Side-chain edits in a minibinder against a CdiI immunity protein domain

A tryptophan, set beside a leucine and a cluster of acidic residues, marked the site on the target, a CdiI immunity protein domain-containing protein from Burkholderiaceae. All structures and binding outcomes here were predicted by computation, and none was measured.

Target sequence: MISQSHYPNLDSLIRGYFNEDFDLWGNTVAEVLCCFKEENDPVIHTLVATEIERFKRNHSANLDKSFEKIYGLYVDPEPWGHSTVSFLEELKRLLRE

Starting binder sequence: SPEYNEEGVEEAERVAEEAEELAEELAQMDYDDEELDEAIEEGREVLADLREAILVARAIGAPNIEAALLKIFPQLNVIVDQLWDRRRARQ

Structure prediction before any mutation:
Amino acid sequence: MISQSHYPNLDSLIRGYFNEDFDLWGNTVAEVLCCFKEENDPVIHTLVATEIERFKRNHSANLDKSFEKIYGLYVDPEPWGHSTVSFLEELKRLLRE
Amino acid sequence: SPEYNEEGVEEAERVAEEAEELAEELAQMDYDDEELDEAIEEGREVLADLREAILVARAIGAPNIEAALLKIFPQLNVIVDQLWDRRRARQ
């Protein structure tokens, strides 16, 4: 059995854009996400949004700790002015615009 | 100055080509532990070169080159990060 990411498109967004070099794309969540959206097909935007919903559902009992475990090496929502849930909702909202 | 802008563009193009070639090579990798460590190191070095090239392209006003570099950076970064995942899994 080959181990694979449960959230492959969300991984691409966070690992590729919301990392220590995020300033290359912008200084706000909206600015950084705009660059991701420009480089990826609208079907990918929908897939990420769906994966965010699945992540929240699968980790509802320990969302903050699960997000930190999986993505904490790349992003901490607090300096962006967000809780974990508000960060994920903001990404989802921007992806659907 | 046109002269140093041209040199900056040429260097940025060289970095972009190197990064594209490395991303393709690393994406197809099945390496032992030592080769994996070397690949991660090379990837991190090229990512640093990409960051500098992006900043130079901005400073000299070369938006086409800047856009190309910004496109490859996240692609290579994800690949290098995946190599890190494999390295940690072997520990």

The 91-residue binder laid helix 2 against target Asp21, Asp23 and Leu24, while helix 3 ran from target Trp25 to Arg15. Each mutant was made from the template, meaning the best design up to that point.

Mutant 1. Changing arginine 51 to tyrosine and leucine 70 to alanine was predicted to weaken binding greatly. Arg51, in helix 2, had formed salt bridges with target Asp21 and Asp23, and Leu70, in helix 3, had rested on target Trp25. The mutant could not be placed reliably, plausibly because it lost both charge pairing and nonpolar cover.

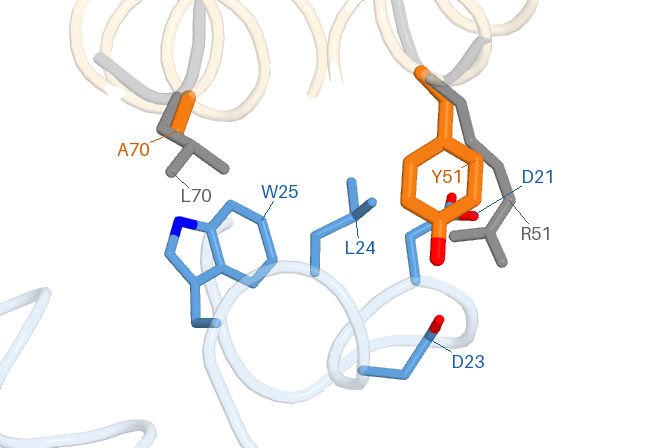
Arginine 51 to tyrosine and leucine 70 to alanine, overlaid on the template's pose, with old side chains gray, new ones orange and target Asp21, Asp23, Leu24 and Trp25 blue. Each close-up shows one of several predicted models, with close polar atoms joined by dashes; only those that persist from model to model count as bonds in the text.

Mutant 2. Leucine 70 to glutamate with aspartate 81 to glutamate sharply weakened predicted binding. Asp81, in helix 3, had paired with target Arg15 and hydrogen-bonded to target Tyr74. No dependable arrangement emerged. Both mutants lacking Leu70 fared this way, suggesting that target Trp25 needed a sizeable nonpolar neighbour, though neither isolated that edit.

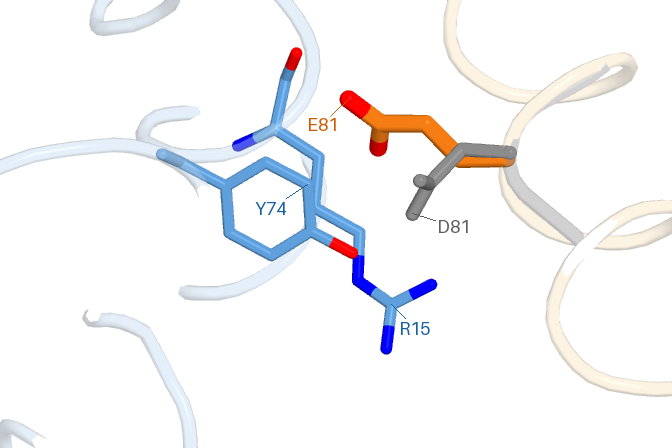
Aspartate 81 to glutamate, overlaid on the template's pose, with target Arg15 and Tyr74.

Mutant 3. Tryptophan 84 to glutamate, in helix 3, was predicted to strengthen binding and was carried forward. Neither side chain touched the target consistently, and binder Asp81 lost its salt bridge and hydrogen bond. The contacts did not explain the gain.

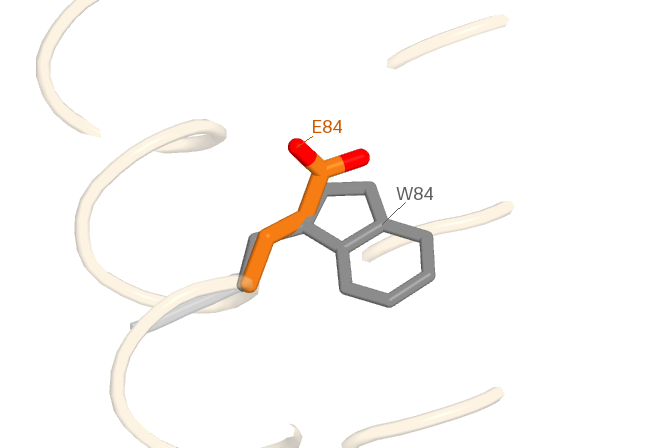
Tryptophan 84 to glutamate, with no target residue near enough to draw.

Mutant 4. Glycine 8 to alanine and asparagine 77 to histidine strengthened modelled binding, and both entered the template. His77, in helix 3, kept asparagine's hydrogen bond to the target Arg15 backbone, added another to target Glu20 and lay against target Asn19. Ala8 made no lasting contact but may have steadied helix 1, so either edit could have helped.

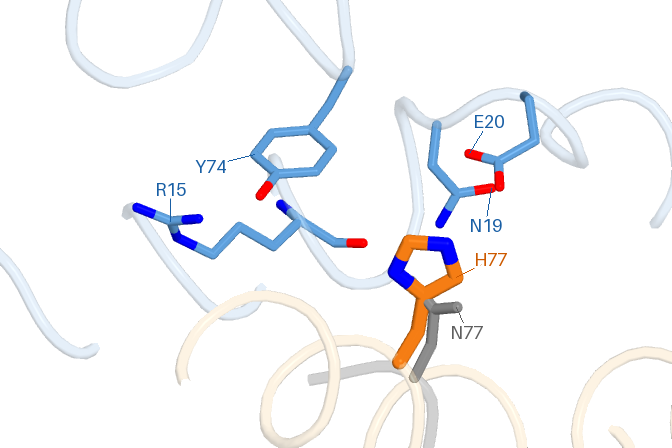
Asparagine 77 to histidine, with target Arg15, Asn19, Glu20 and Tyr74.

Mutant 5. Isoleucine 54 to tyrosine with lysine 71 to arginine was predicted to weaken binding. Position 54 still met target Leu24, and position 71 still only grazed target Glu39. Despite gains elsewhere, binder Arg58 lost its hydrogen bond to the target Leu24 backbone, perhaps because the larger ring displaced helix 2.

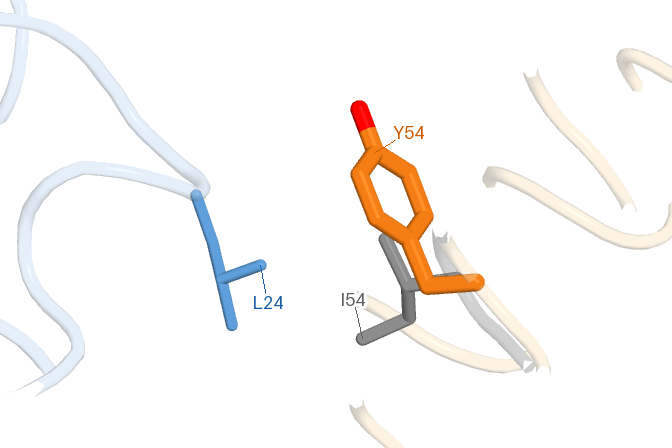
Isoleucine 54 to tyrosine, beside target Leu24.

Mutant 6. Changing phenylalanine 73 to arginine and isoleucine 79 to valine, both in helix 3, weakened computed binding. Phe73 had nestled against target Asp21, Leu24 and Trp25. Arginine gained a salt bridge to the aspartate but left the tryptophan, apparently a poor exchange. Position 79 brushed target Ile2 as before.

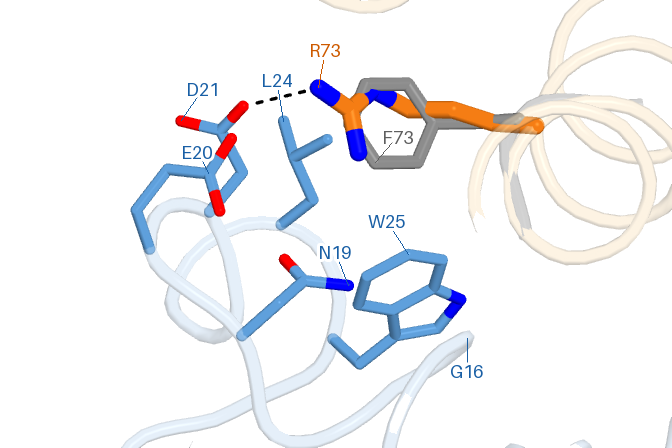
Phenylalanine 73 to arginine, with target Asp21, Leu24 and Trp25.

Mutant 7. Phenylalanine 73 to tryptophan with glutamine 82 to isoleucine was predicted to weaken binding severely. Trp73 kept phenylalanine's partners and reached target Asn19, while Ile82 touched target Arg15 as well as Ile2. However, binder His77 lost its hydrogen bond to target Glu20, possibly through crowding by the bigger ring.

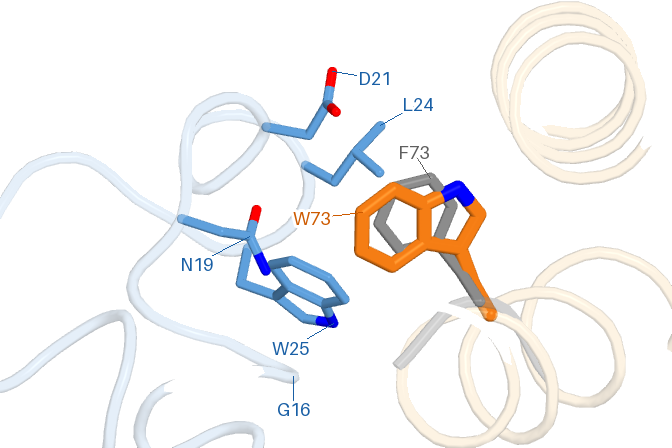
Phenylalanine 73 to tryptophan, with target Asn19, Asp21, Leu24 and Trp25.

Mutant 8. Glutamate 21 to arginine and arginine 86 to leucine left predicted binding about the same and were not retained. Binder position 21, in helix 1, had no regular partner either way, and position 86 gave up only glancing contact with target Met1 and Ile2.

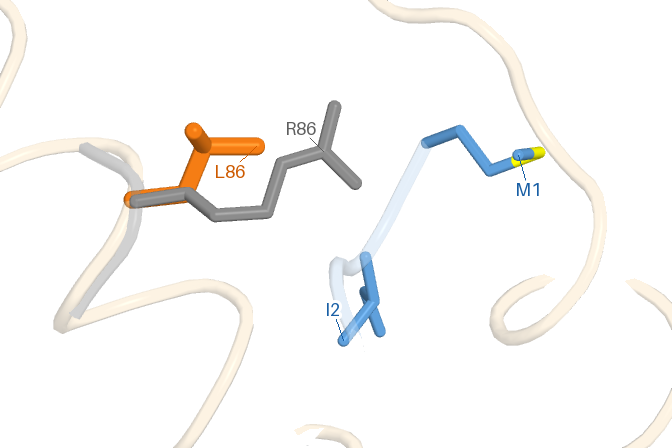
Arginine 86 to leucine, near target Met1 and Ile2.

Mutant 9. Isoleucine 65 to threonine, aspartate 85 to glutamine and arginine 86 to glutamate, all in helix 3, were predicted to strengthen binding and joined the template. Position 85 traded a salt bridge with target Arg15 for a hydrogen bond to the target Ile70 backbone. Binder Asp81 paired with that arginine again, Gln82 hydrogen-bonded to target Asp11, and Glu84 met target Leu73. Thr65 and Glu86 made no persistent contacts. The wider polar network may have explained the gain, but no single edit could be credited.

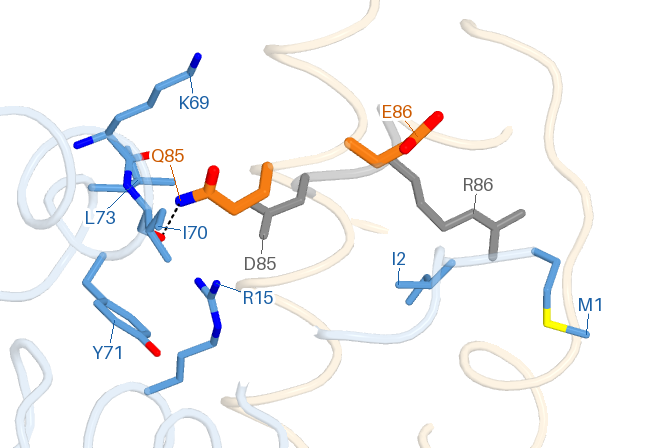
Aspartate 85 to glutamine and arginine 86 to glutamate, with target Met1, Ile2, Arg15, Ile70 and Leu73.

Mutant 10. Proline 74 to arginine with glutamine 82 to leucine weakened modelled binding. Arg74 occupied proline's place against target Gly16, Tyr17 and Trp25, while nonpolar Leu82 lost the hydrogen bond to target Asp11. Binder Arg51 also lost its bridge to target Asp23, and His77 its bond to the target Arg15 backbone, suggesting a shifted fit.

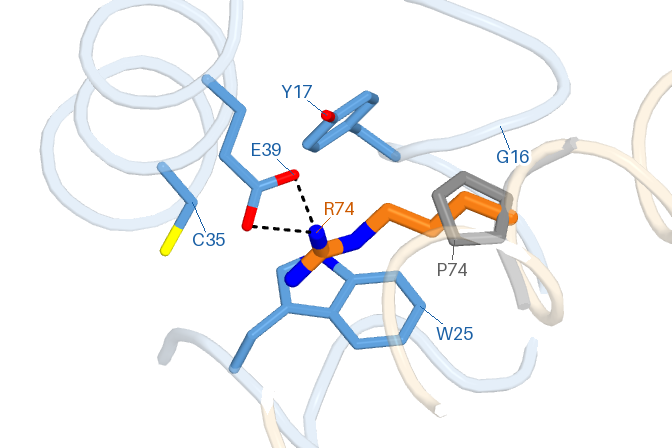
Proline 74 to arginine, with target Gly16, Tyr17 and Trp25.

Mutant 11. Arginine 44 to methionine, leucine 55 to tyrosine and histidine 77 to tyrosine were predicted to weaken binding greatly. In helix 2, Met44 gave up a salt bridge to target Glu20, while Tyr55 stayed on target Leu24. Tyr77 still bonded to target Glu20 but no longer to the target Arg15 backbone. Either polar loss could have contributed.

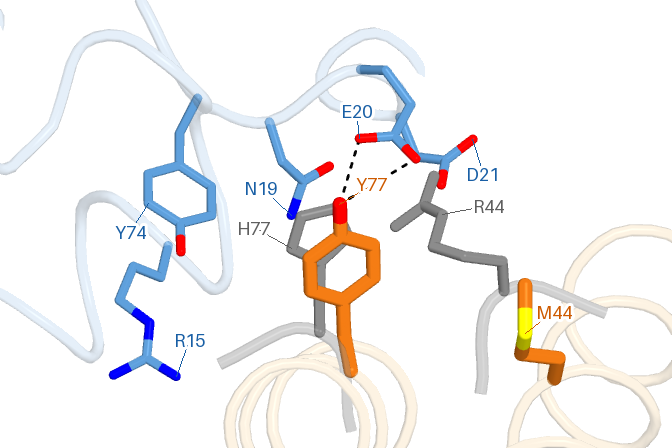
Histidine 77 to tyrosine and arginine 44 to methionine, with target Arg15, Asn19, Glu20 and Tyr74.

Mutant 12. Proline 74 to alanine, histidine 77 to tyrosine and glutamine 85 to aspartate made predicted binding much weaker. Ala74 kept proline's contacts, but Tyr77 lost histidine's hydrogen bonds. Asp85 turned from target Ile70 to Arg15, and binder Arg44 and Gln82 lost their polar links, consistent with a disrupted network.

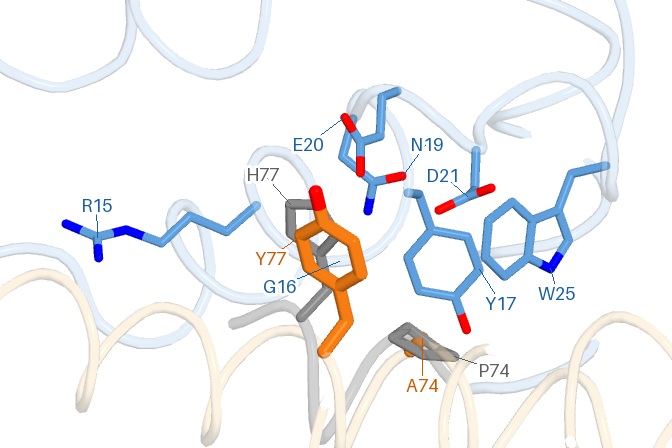
Histidine 77 to tyrosine and proline 74 to alanine, with target Arg15, Tyr17, Asn19, Glu20 and Trp25.

Mutant 13. Arginine 88 to alanine left computed binding essentially unchanged, and the template stood. Contact with target Leu73 disappeared, so this packing near the end of helix 3 seemed dispensable.

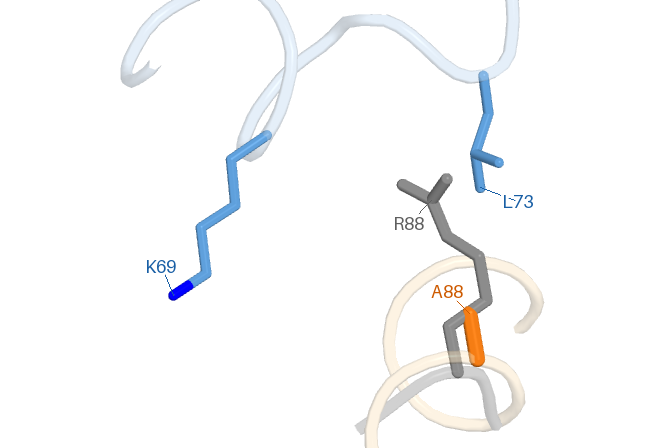
Arginine 88 to alanine, near target Lys69 and Leu73.

Mutant 14. Alanine 27 to leucine, valine 78 to aspartate and isoleucine 79 to valine were predicted to weaken binding sharply. Positions 27 and 79 had only skimmed the target. Val78 had lain against target Ser12 and Arg15, and aspartate added a hydrogen bond and a salt bridge there. Yet binder Asp81 lost its own bridge to that arginine, and Gln82 its bond to target Asp11. The new charge may have competed with Asp81 or been costly to bury.

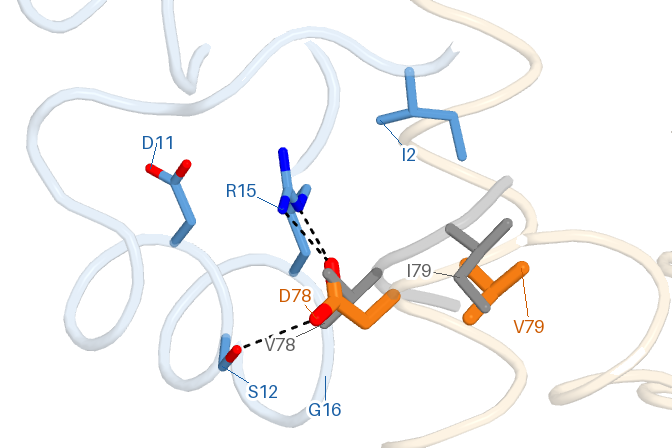
Valine 78 to aspartate and isoleucine 79 to valine, with target Ile2, Asp11, Ser12 and Arg15.

Mutant 15. Histidine 77 to phenylalanine with glutamine 85 to aspartate greatly weakened modelled binding. Phe77 touched target Arg15, Asn19 and Glu20, but its ring could not supply histidine's hydrogen bonds. Asp85 again paired with target Arg15, while binder Gln82 lost its bond to target Asp11. Either edit may have been responsible.

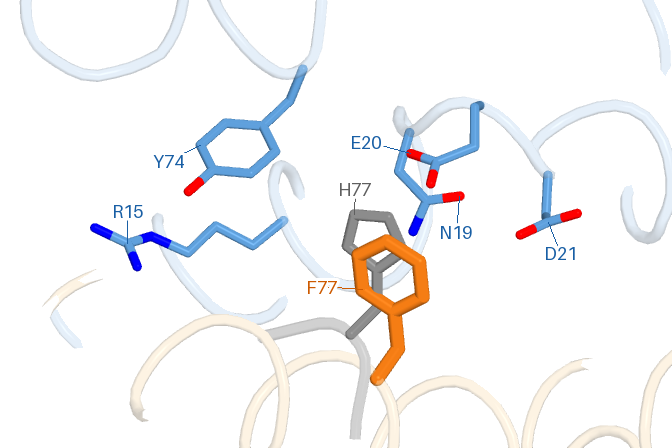
Histidine 77 to phenylalanine, with target Arg15, Asn19, Glu20 and Tyr74.

Mutant 16. Proline 74 to arginine with histidine 77 to tyrosine was predicted to weaken binding severely. Arg74 left target Gly16, gaining a hydrogen bond to target Tyr17 and a salt bridge to target Glu39. These apparently did not offset the losses at target Arg15, namely the backbone bond from position 77 and packing by binder Val78 and Asp81.

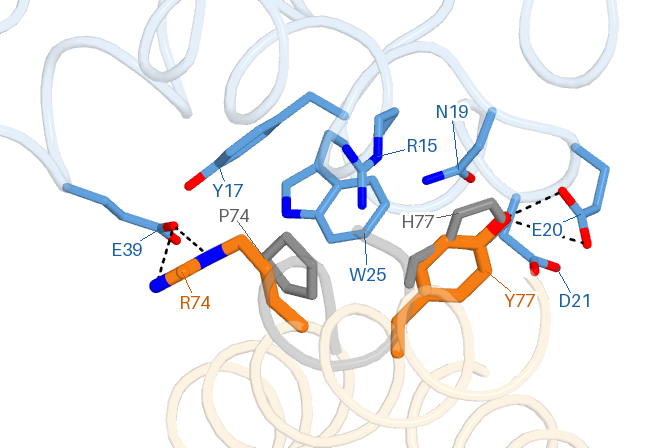
Histidine 77 to tyrosine and proline 74 to arginine, with target Arg15, Tyr17, Glu20, Trp25 and Glu39.

Mutant 9 was the best design overall and was predicted to bind far more strongly than the starting binder. It carried Ala8, Thr65, His77, Glu84, Gln85 and Glu86.

Final binder sequence: SPEYNEEAVEEAERVAEEAEELAEELAQMDYDDEELDEAIEEGREVLADLREAILVARAIGAPNTEAALLKIFPQLHVIVDQLEQERRARQ

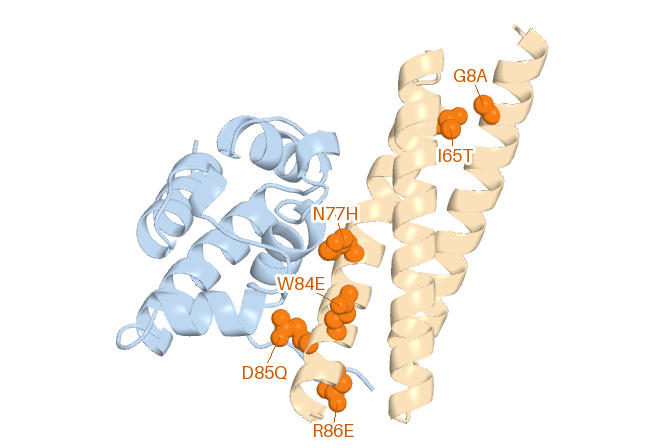
The whole final complex, with the target pale blue, the binder pale orange and side chains that differ from the start as orange spheres.

The predictions, mostly from combined edits, favored nonpolar cover for target Leu24 and Trp25, supplied by binder Ile54, Leu70, Phe73 and Pro74, with arginines at 44 and 51 facing the acidic cluster. Around target Arg15 they favored a compact hydrogen-bonding histidine at binder position 77, a small nonpolar valine at 78, aspartate at 81, neutral glutamines at 82 and 85, and glutamate over tryptophan at 84. They disfavored designs with larger rings at 54, 73 or 77, or with charges at 70, 73, 74 or 78, even when those charges formed new salt bridges.